Designing a minibinder against a bacterial ferredoxin

A histidine set in a cysteine-rich loop is the landmark of this site on a bacterial ferredoxin, a small electron-transfer protein. Next to it come a helix bearing arginine, tryptophan, valine and methionine, a second helix, and a loop with a proline and an aspartate. All structures and outcomes here are computed, and none has been tested at the bench.

Target sequence: MRITVDERNCCGHARCWVMAKEFYKLDSNGYNALRGQTVEVPRDMEKAARLGAKACPDRVITIIEE

Starting binder, 92 residues: GVTVRTARRLLRRARNSPDRRLSFIQAKSTIVDAIWAGELSADDIFAIRREHRDVMLALGDSRSFIERSTRTFAEVAFPGVSTDEFVRRFLQ

The two are predicted to dock like this:
């Protein structure tokens, strides 16, 4: 599993992190630290990654199944 | 553990904070951790709905964003509750 986080449309409300802190991180300004990146999701983190993606009101996190 | 009174106080403090957005993130983190721990129920979340909404309004969030945010929150945090009913009660 990989995820892509949209660089420009992050709401800054940190819903993804709040709901799934074991996978998502915030930068020093409270935005998703993975903005603009495509990252591998460890197998043991797949549930958390999906939960945070579902929680995002702006739908900026895309799940890529492998 | 985290009570309704504590959650309400955290939200009011966030609304009045010099860095309201970051303070709100911290308050939400505490509240959601309490939900995962079984310390706050959906009814408890309805009890603090006004304080939560007031912070979002103070941040300049649009009505449509507040509704979308509430919907995704309901789906994730309380999947056993009708999402439409949660949104209706939370935004009352």
């Amino acid at each position: 599993m990989r995820i892509t986080v949209d660089e420009r449309n992050c709401c800054g409300h940190a819903r993804c992190w709040v709901m799934a802190k074991e996978f998502y991180k915030l930068d020093s300004n409270g935005y998703n630290a993975l903005r603009g990146q495509t990252v591998e999701v460890p197998r043991d983190m797949e549930k958390a990654a999906r939960l945070g993606a579902k929680a995002c009101p702006d739908r900026v996190i895309t799940i890529i199944e492998e | 553990g985290v009570t309704v009174r504590t959650a309400r106080r955290l939200l009011r403090r966030a609304r009045n904070s010099p860095d309201r957005r970051l303070s709100f993130i911290q308050a939400k983190s505490t509240i959601v951790d309490a939900i995962w721990a079984g310390e706050l129920s959906a009814d408890d979340i309805f009890a603090i709905r006004r304080e939560h909404r007031d912070v979002m309004l103070a941040l300049g969030d649009s009505r449509s964003f507040i509704e979308r945010s509430t919907r995704t929150f309901a789906e994730v945090a309380f999947p056993g509750v009708s999402t439409d009913e949660f949104v209706r009660r939370f935004l009352q």

The binder meets the target mainly through helices 2 and 4. From helix 2, R21, F24 and I25 gather around the target's H13 loop, while V32 lies against target V18 and M19. From helix 4, F65 covers target C11, H13, P57 and D58, and T72 and V76 sit near target A55. Each trial makes substitutions in the baseline, the best design up to that point.

1. R21->A/V32->T/E75->F ranks far worse, and the baseline stands. The variant cannot be placed reliably on the target, so only the old contacts offer clues. Binder R21 hydrogen bonds to the backbone of target G12 and N29, which alanine's side chain cannot do. Threonine brings a hydroxyl to the greasy target pair V18 and M19, while binder E75 only grazed target K54. Any of the three could contribute.

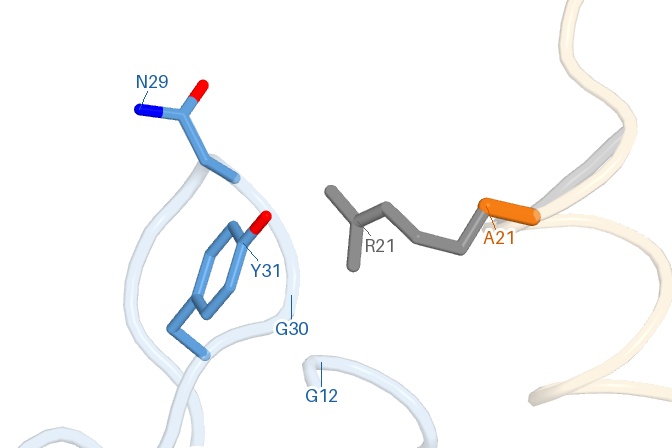
R21->A laid onto the earlier pose near target G12, N29, G30 and Y31, with the old side chain gray, the new one orange and target residues blue. Here and below, any dashes link polar atoms that lie close in one sampled model; the description keeps to bonds found in a majority of the models.

2. R20->P/K28->Q/H52->W ranks better and becomes the baseline. Binder K28 bonded to the backbone of target H13 but held its positive charge close to target R15. Glutamine hydrogen bonds to that arginine and stays against target V18. Relief of repulsion is the likeliest explanation, since binder P20 makes no lasting contact and W52 only brushes the target, although the substitutions are not tested separately.

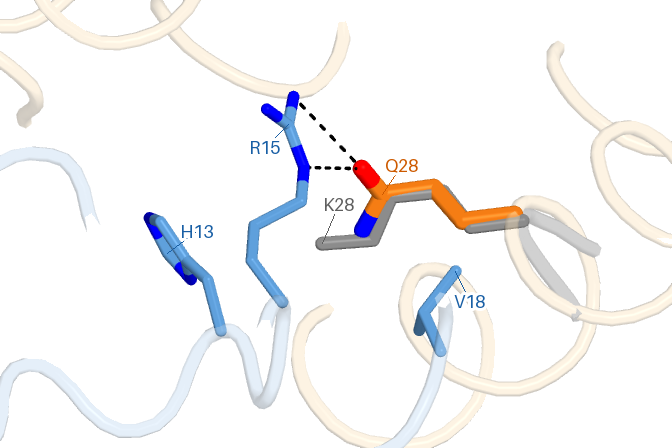
K28->Q beside target H13, R15 and V18.

3. With F65->M/T72->V the design ranks about the same, and neither is kept. Methionine retains only target P57 from the phenylalanine's broad footprint. Valine gives up threonine's hydrogen bond to the backbone of target A55 and rests against target K54 and A55. Binder D61 and R68 pick up polar contacts, which may offset the losses.

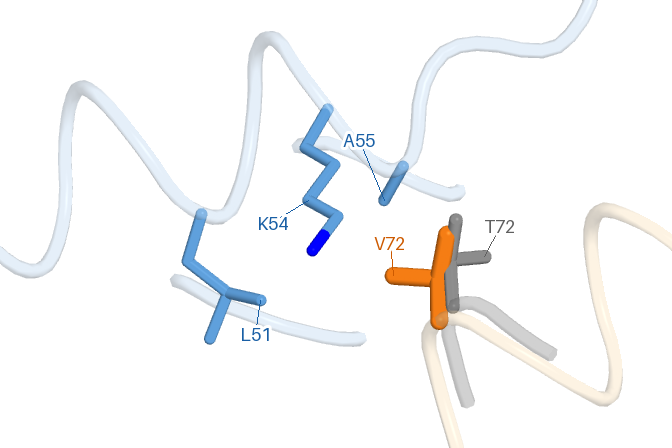
T72->V near target L51, K54 and A55, with the old binder laid onto the new pose.

4. R21->G/V32->E/R68->A ranks far worse and is discarded. No dependable pose emerges, and each substitution has a plausible cost. Glycine removes the arginine that reaches the target backbone, glutamate brings a charge to target V18 and M19, and alanine cannot replace binder R68's salt bridge to target D58.

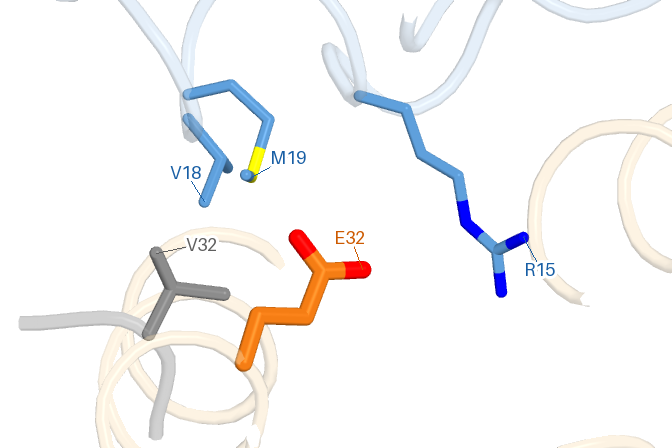
V32->E by target R15, V18 and M19.

5. The pair I25->N/T72->K also ranks far worse, with no trustworthy placement. In the baseline, binder I25 nestles among target H13, A14, W17 and G30, a largely nonpolar niche that probably suits asparagine poorly. Lysine is much longer than threonine and adds positive charge near target K54.

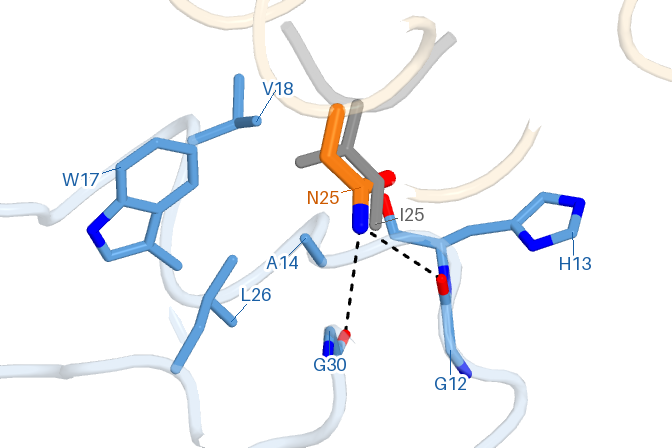
I25->N among target H13, A14, W17 and G30.

6. For I25->M/V76->K the result is the same: it ranks far worse and its pose is uncertain. Methionine keeps binder position 25 hydrophobic but loses the branched shape. Lysine puts a charge where binder V76 lay against target M19, L51, K54 and A55. That looks the harsher substitution, so this trial says little about methionine alone.

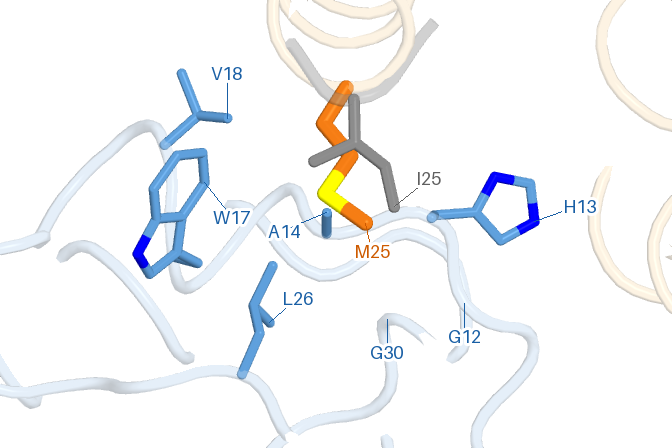
I25->M among target H13, A14, W17 and G30.

7. R21->V/W52->F/F65->Y ranks far worse and is dropped. Binder Y65 keeps the phenylalanine's contacts and adds a hydrogen bond to target D58, and F52 stays clear of the target. Valine at 21, however, only skims target G12, losing the backbone bonds and the contact with target Y31. I suspect the missing arginine outweighs anything the tyrosine adds.

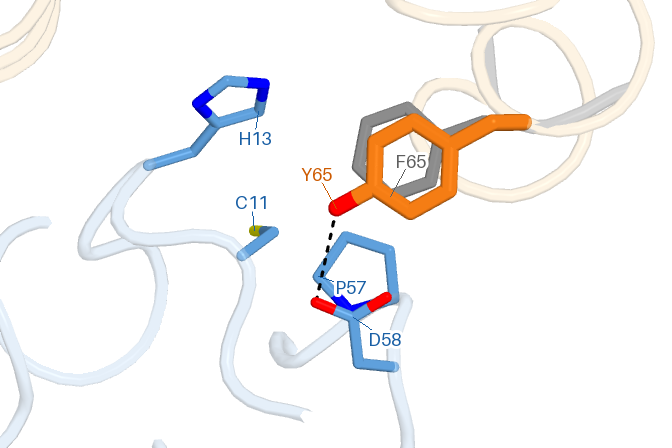
F65->Y against target C11, H13, P57 and D58.

8. D61->L/T72->Q ranks far worse, leaving the baseline unchanged. Leucine cannot make the hydrogen bond that binder D61 forms with target H13, and glutamine may be too long for threonine's place against target A55. Without a reliable pose, the two effects cannot be told apart.

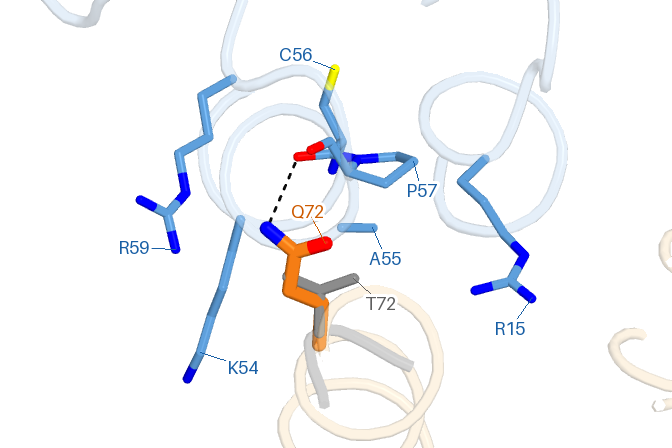
T72->Q near target K54, A55, C56 and P57.

9. D61->R/E75->D ranks better, and both are carried forward. From its loop, binder R61 reaches target C11, lying against it and bonding to its backbone, in place of the aspartate's bond to target H13. On helix 4, D75 settles against target K54, which the glutamate hardly reached. Either may help: arginine is a long donor suited to exposed backbone, and an acid complements lysine.

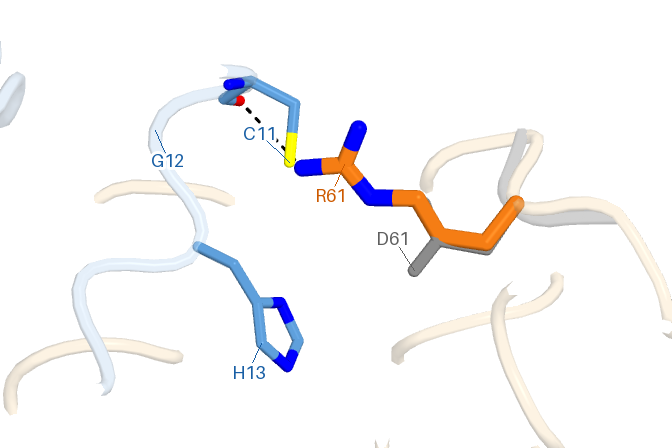
D61->R at target C11, G12 and H13.

10. Combining R21->L/I25->V/A77->F gives a design that ranks far worse and has no credible pose. Leucine cannot supply the arginine's hydrogen bonds, and valine would fill less of the niche at target A14, W17 and G30. Phenylalanine adds considerable bulk where binder A77 just reached target M19. None is retained.

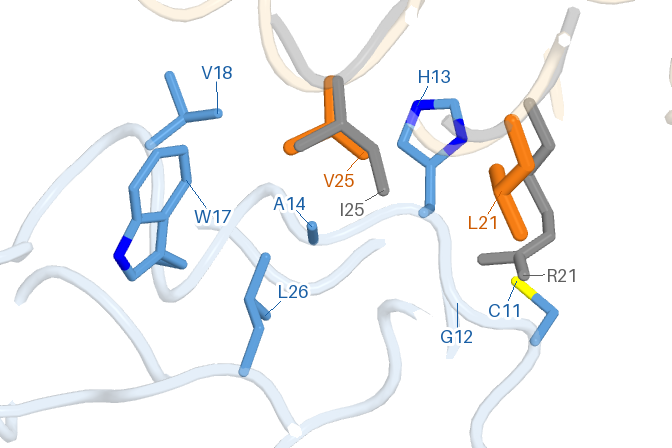
I25->V and R21->L near target G12, H13, A14 and W17.

11. F65->R/D75->E ranks far worse and is set aside. Binder R65 forms a salt bridge with target D58 and still touches H13, but leaves C11 and P57. Returning to glutamate at 75 loosens the contact with target K54, and binder I25 slips off target G30. The new salt bridge apparently does not repay these losses.

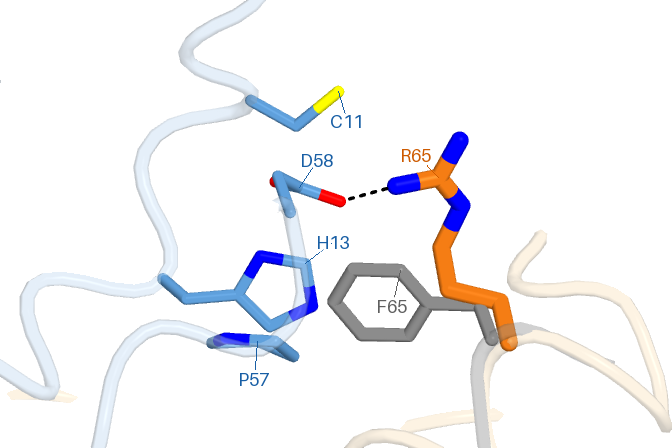
F65->R beside target C11, H13, P57 and D58.

12. The design with V76->I/A77->L ranks better and takes over as the baseline. Isoleucine keeps valine's partners, target M19, L51, K54 and A55, with one more carbon. Leucine makes real contact with target M19, although binder F73 lets go of it. Modest growth at the end of helix 4 seems to fill this hydrophobic patch more fully.

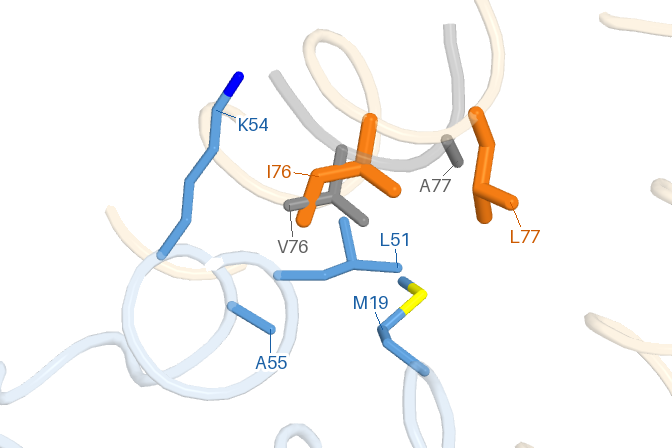
V76->I and A77->L against target M19, L51, K54 and A55.

13. T6->E/R61->Y/S64->E ranks far worse, so the baseline holds. Binder Y61 leans on target H13 without replacing the arginine's bond to the backbone of C11. Binder R21, F24 and I25 also lose packing around that loop. Neither glutamate engages the target, so the contacts do not show what part the added charges play.

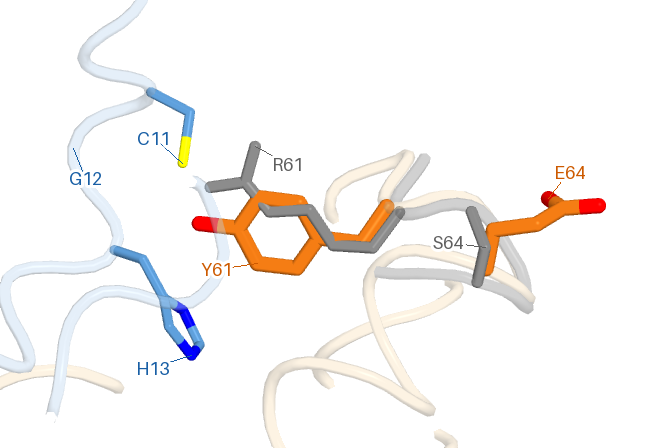
R61->Y and S64->E near target C11, G12 and H13.

14. E39->R/F65->Q ranks worse and is not adopted. Binder position 39 is out of contact before and after. Glutamine at 65 gives up the ring's spread over target C11, H13, P57 and D58, keeping just a light touch on C11. Binder R61 gains contact with target H13, but perhaps too little to compensate.

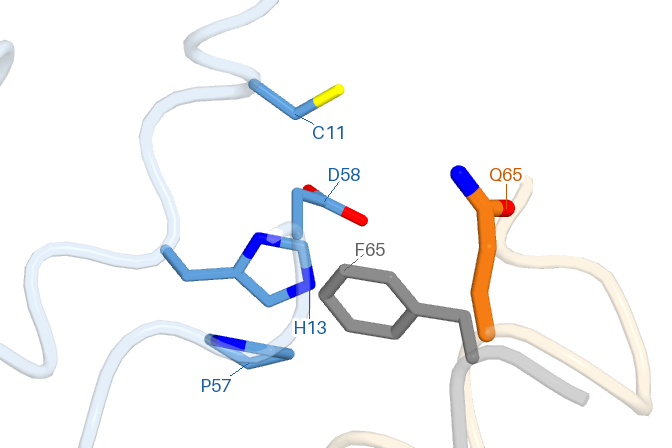
F65->Q facing target C11, H13, P57 and D58.

15. R61->Y/F65->Q ranks better and is the new baseline. Binder Q65 again contributes little directly, but Y61 now lies against target C11 and H13 and hydrogen bonds to the backbone of C11, G12 and H13. Binder R21 trades its backbone bond from target N29 to C11. Both substitutions appeared in losing designs in trials 13 and 14, so I infer that removing the phenylalanine lets the tyrosine seat itself. The other substitutions in those trials leave this unproven.

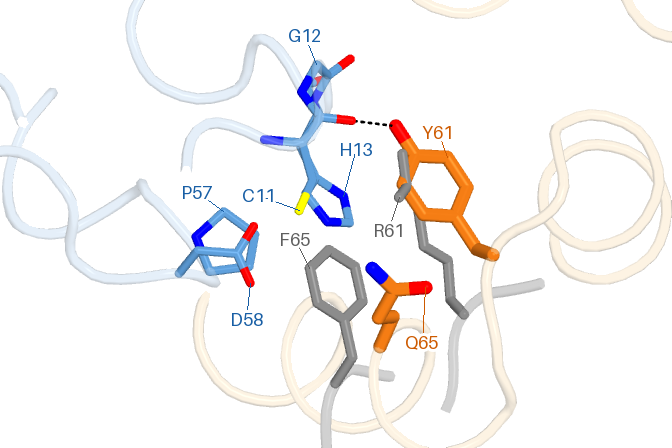
R61->Y and F65->Q with target C11, G12, H13, P57 and D58.

16. S69->H/L77->I ranks far worse and is rejected. Binder S69 hydrogen bonds to target R15 through both side chain and backbone. Histidine keeps only the backbone bond and presses against target H13 and P57, while binder R21 shifts from target C11 toward N29 and G30. Since I77 still touches target M19, crowding at 69 seems the more likely cause.

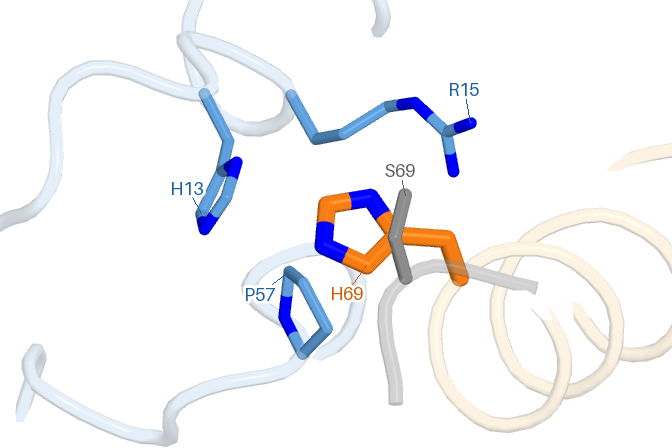
S69->H among target H13, R15 and P57.

17. With W36->F/I76->W, the design ranks far worse and goes no further. The smaller ring at binder 36 keeps target M19 but loses L51, and the larger one at 76 loses target A55. Binder V32 parts from target M19, and D75 loses a salt bridge it has by now formed with target K54. Redistributing the bulk appears to spoil the fit.

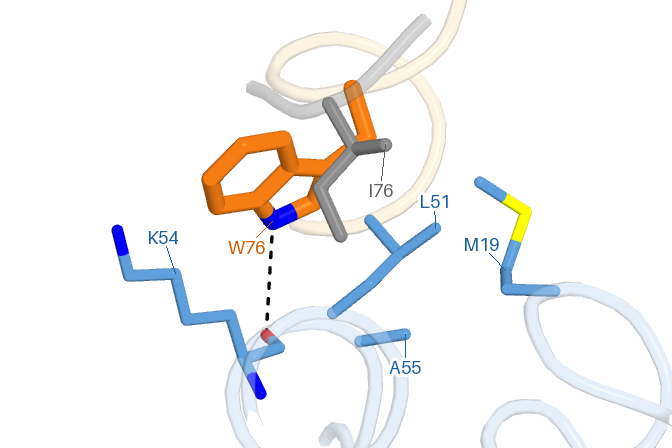
I76->W by target M19, L51, K54 and A55.

18. D33->E/T72->I ranks far worse, and neither survives. Binder E33 gains a salt bridge to target K21, while I72 touches target A55 but cannot bond to its backbone. Valine lacked that bond too in trial 3 without an overall penalty, so the extra size may matter more. Farther away, binder R21 loses its bond to target C11, and I25 leaves target L26 and G30.

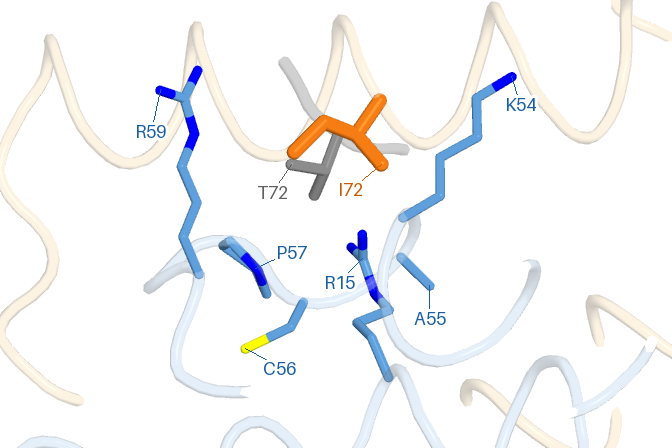
T72->I near target K54, A55, C56 and P57.

19. M56->R/Y61->H/T72->Q ranks far worse, and the baseline stays. Binder R56 brings a like charge close to target R15. Histidine at 61 scarcely meets target H13 and loses the tyrosine's backbone bonds, while Q72 bonds to the backbone of target C56 instead of A55. Repulsion and a looser hold on the loop are both plausible causes.

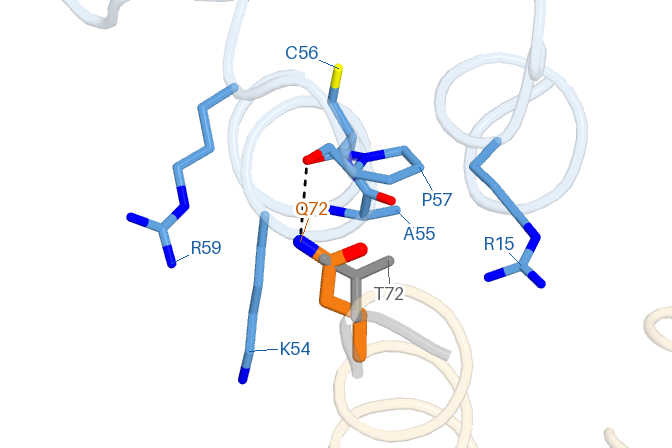
T72->Q beside target K54, A55, C56 and P57.

The best design overall comes from trial 15. It carries R20->P/K28->Q/H52->W/D61->Y/F65->Q/E75->D/V76->I/A77->L relative to the start, ranks far better than the starting design, and has a confidently predicted interface.

Final binder: GVTVRTARRLLRRARNSPDPRLSFIQAQSTIVDAIWAGELSADDIFAIRREWRDVMLALGYSRSQIERSTRTFADILFPGVSTDEFVRRFLQ

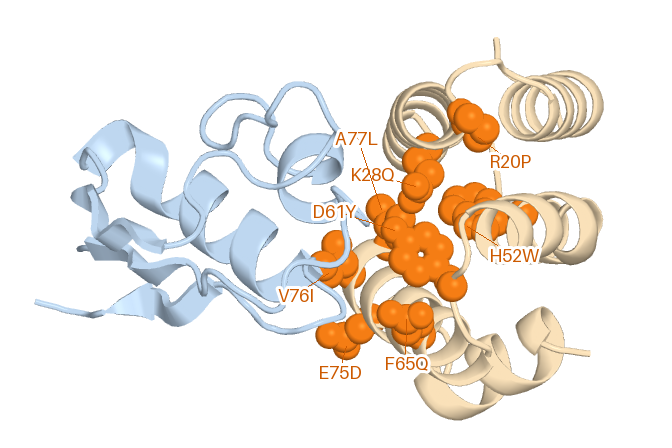
The final complex, with the target pale blue, the binder pale orange and side chains that differ from the start as orange spheres.

The predictions favor a binder that offers hydrogen bonds to the exposed backbone of target C11, G12 and H13. Arginine at binder 21 and tyrosine at 61 do this, the tyrosine in company with glutamine at 65. Alongside them, isoleucine at 25 fills the niche by target A14 and W17. Every design that replaces binder R21 or I25 ranks far worse, though always with other substitutions present.

Around target R15, the predictions prefer neutral polar partners, glutamine at binder 28 and a small serine at 69, and disfavor nearby positive charge. The hydrophobic patch at target V18, M19 and L51 is best served by binder V32, W36, I76 and L77, with charged or polar residues at 32, and lysine or tryptophan at 76, to be avoided. Binder 72 should stay about the size of threonine beside target A55. At the rim, binder R68 and D75 pair with target D58 and K54, but an added salt bridge is not expected to rescue a design that loses its fit around the histidine loop.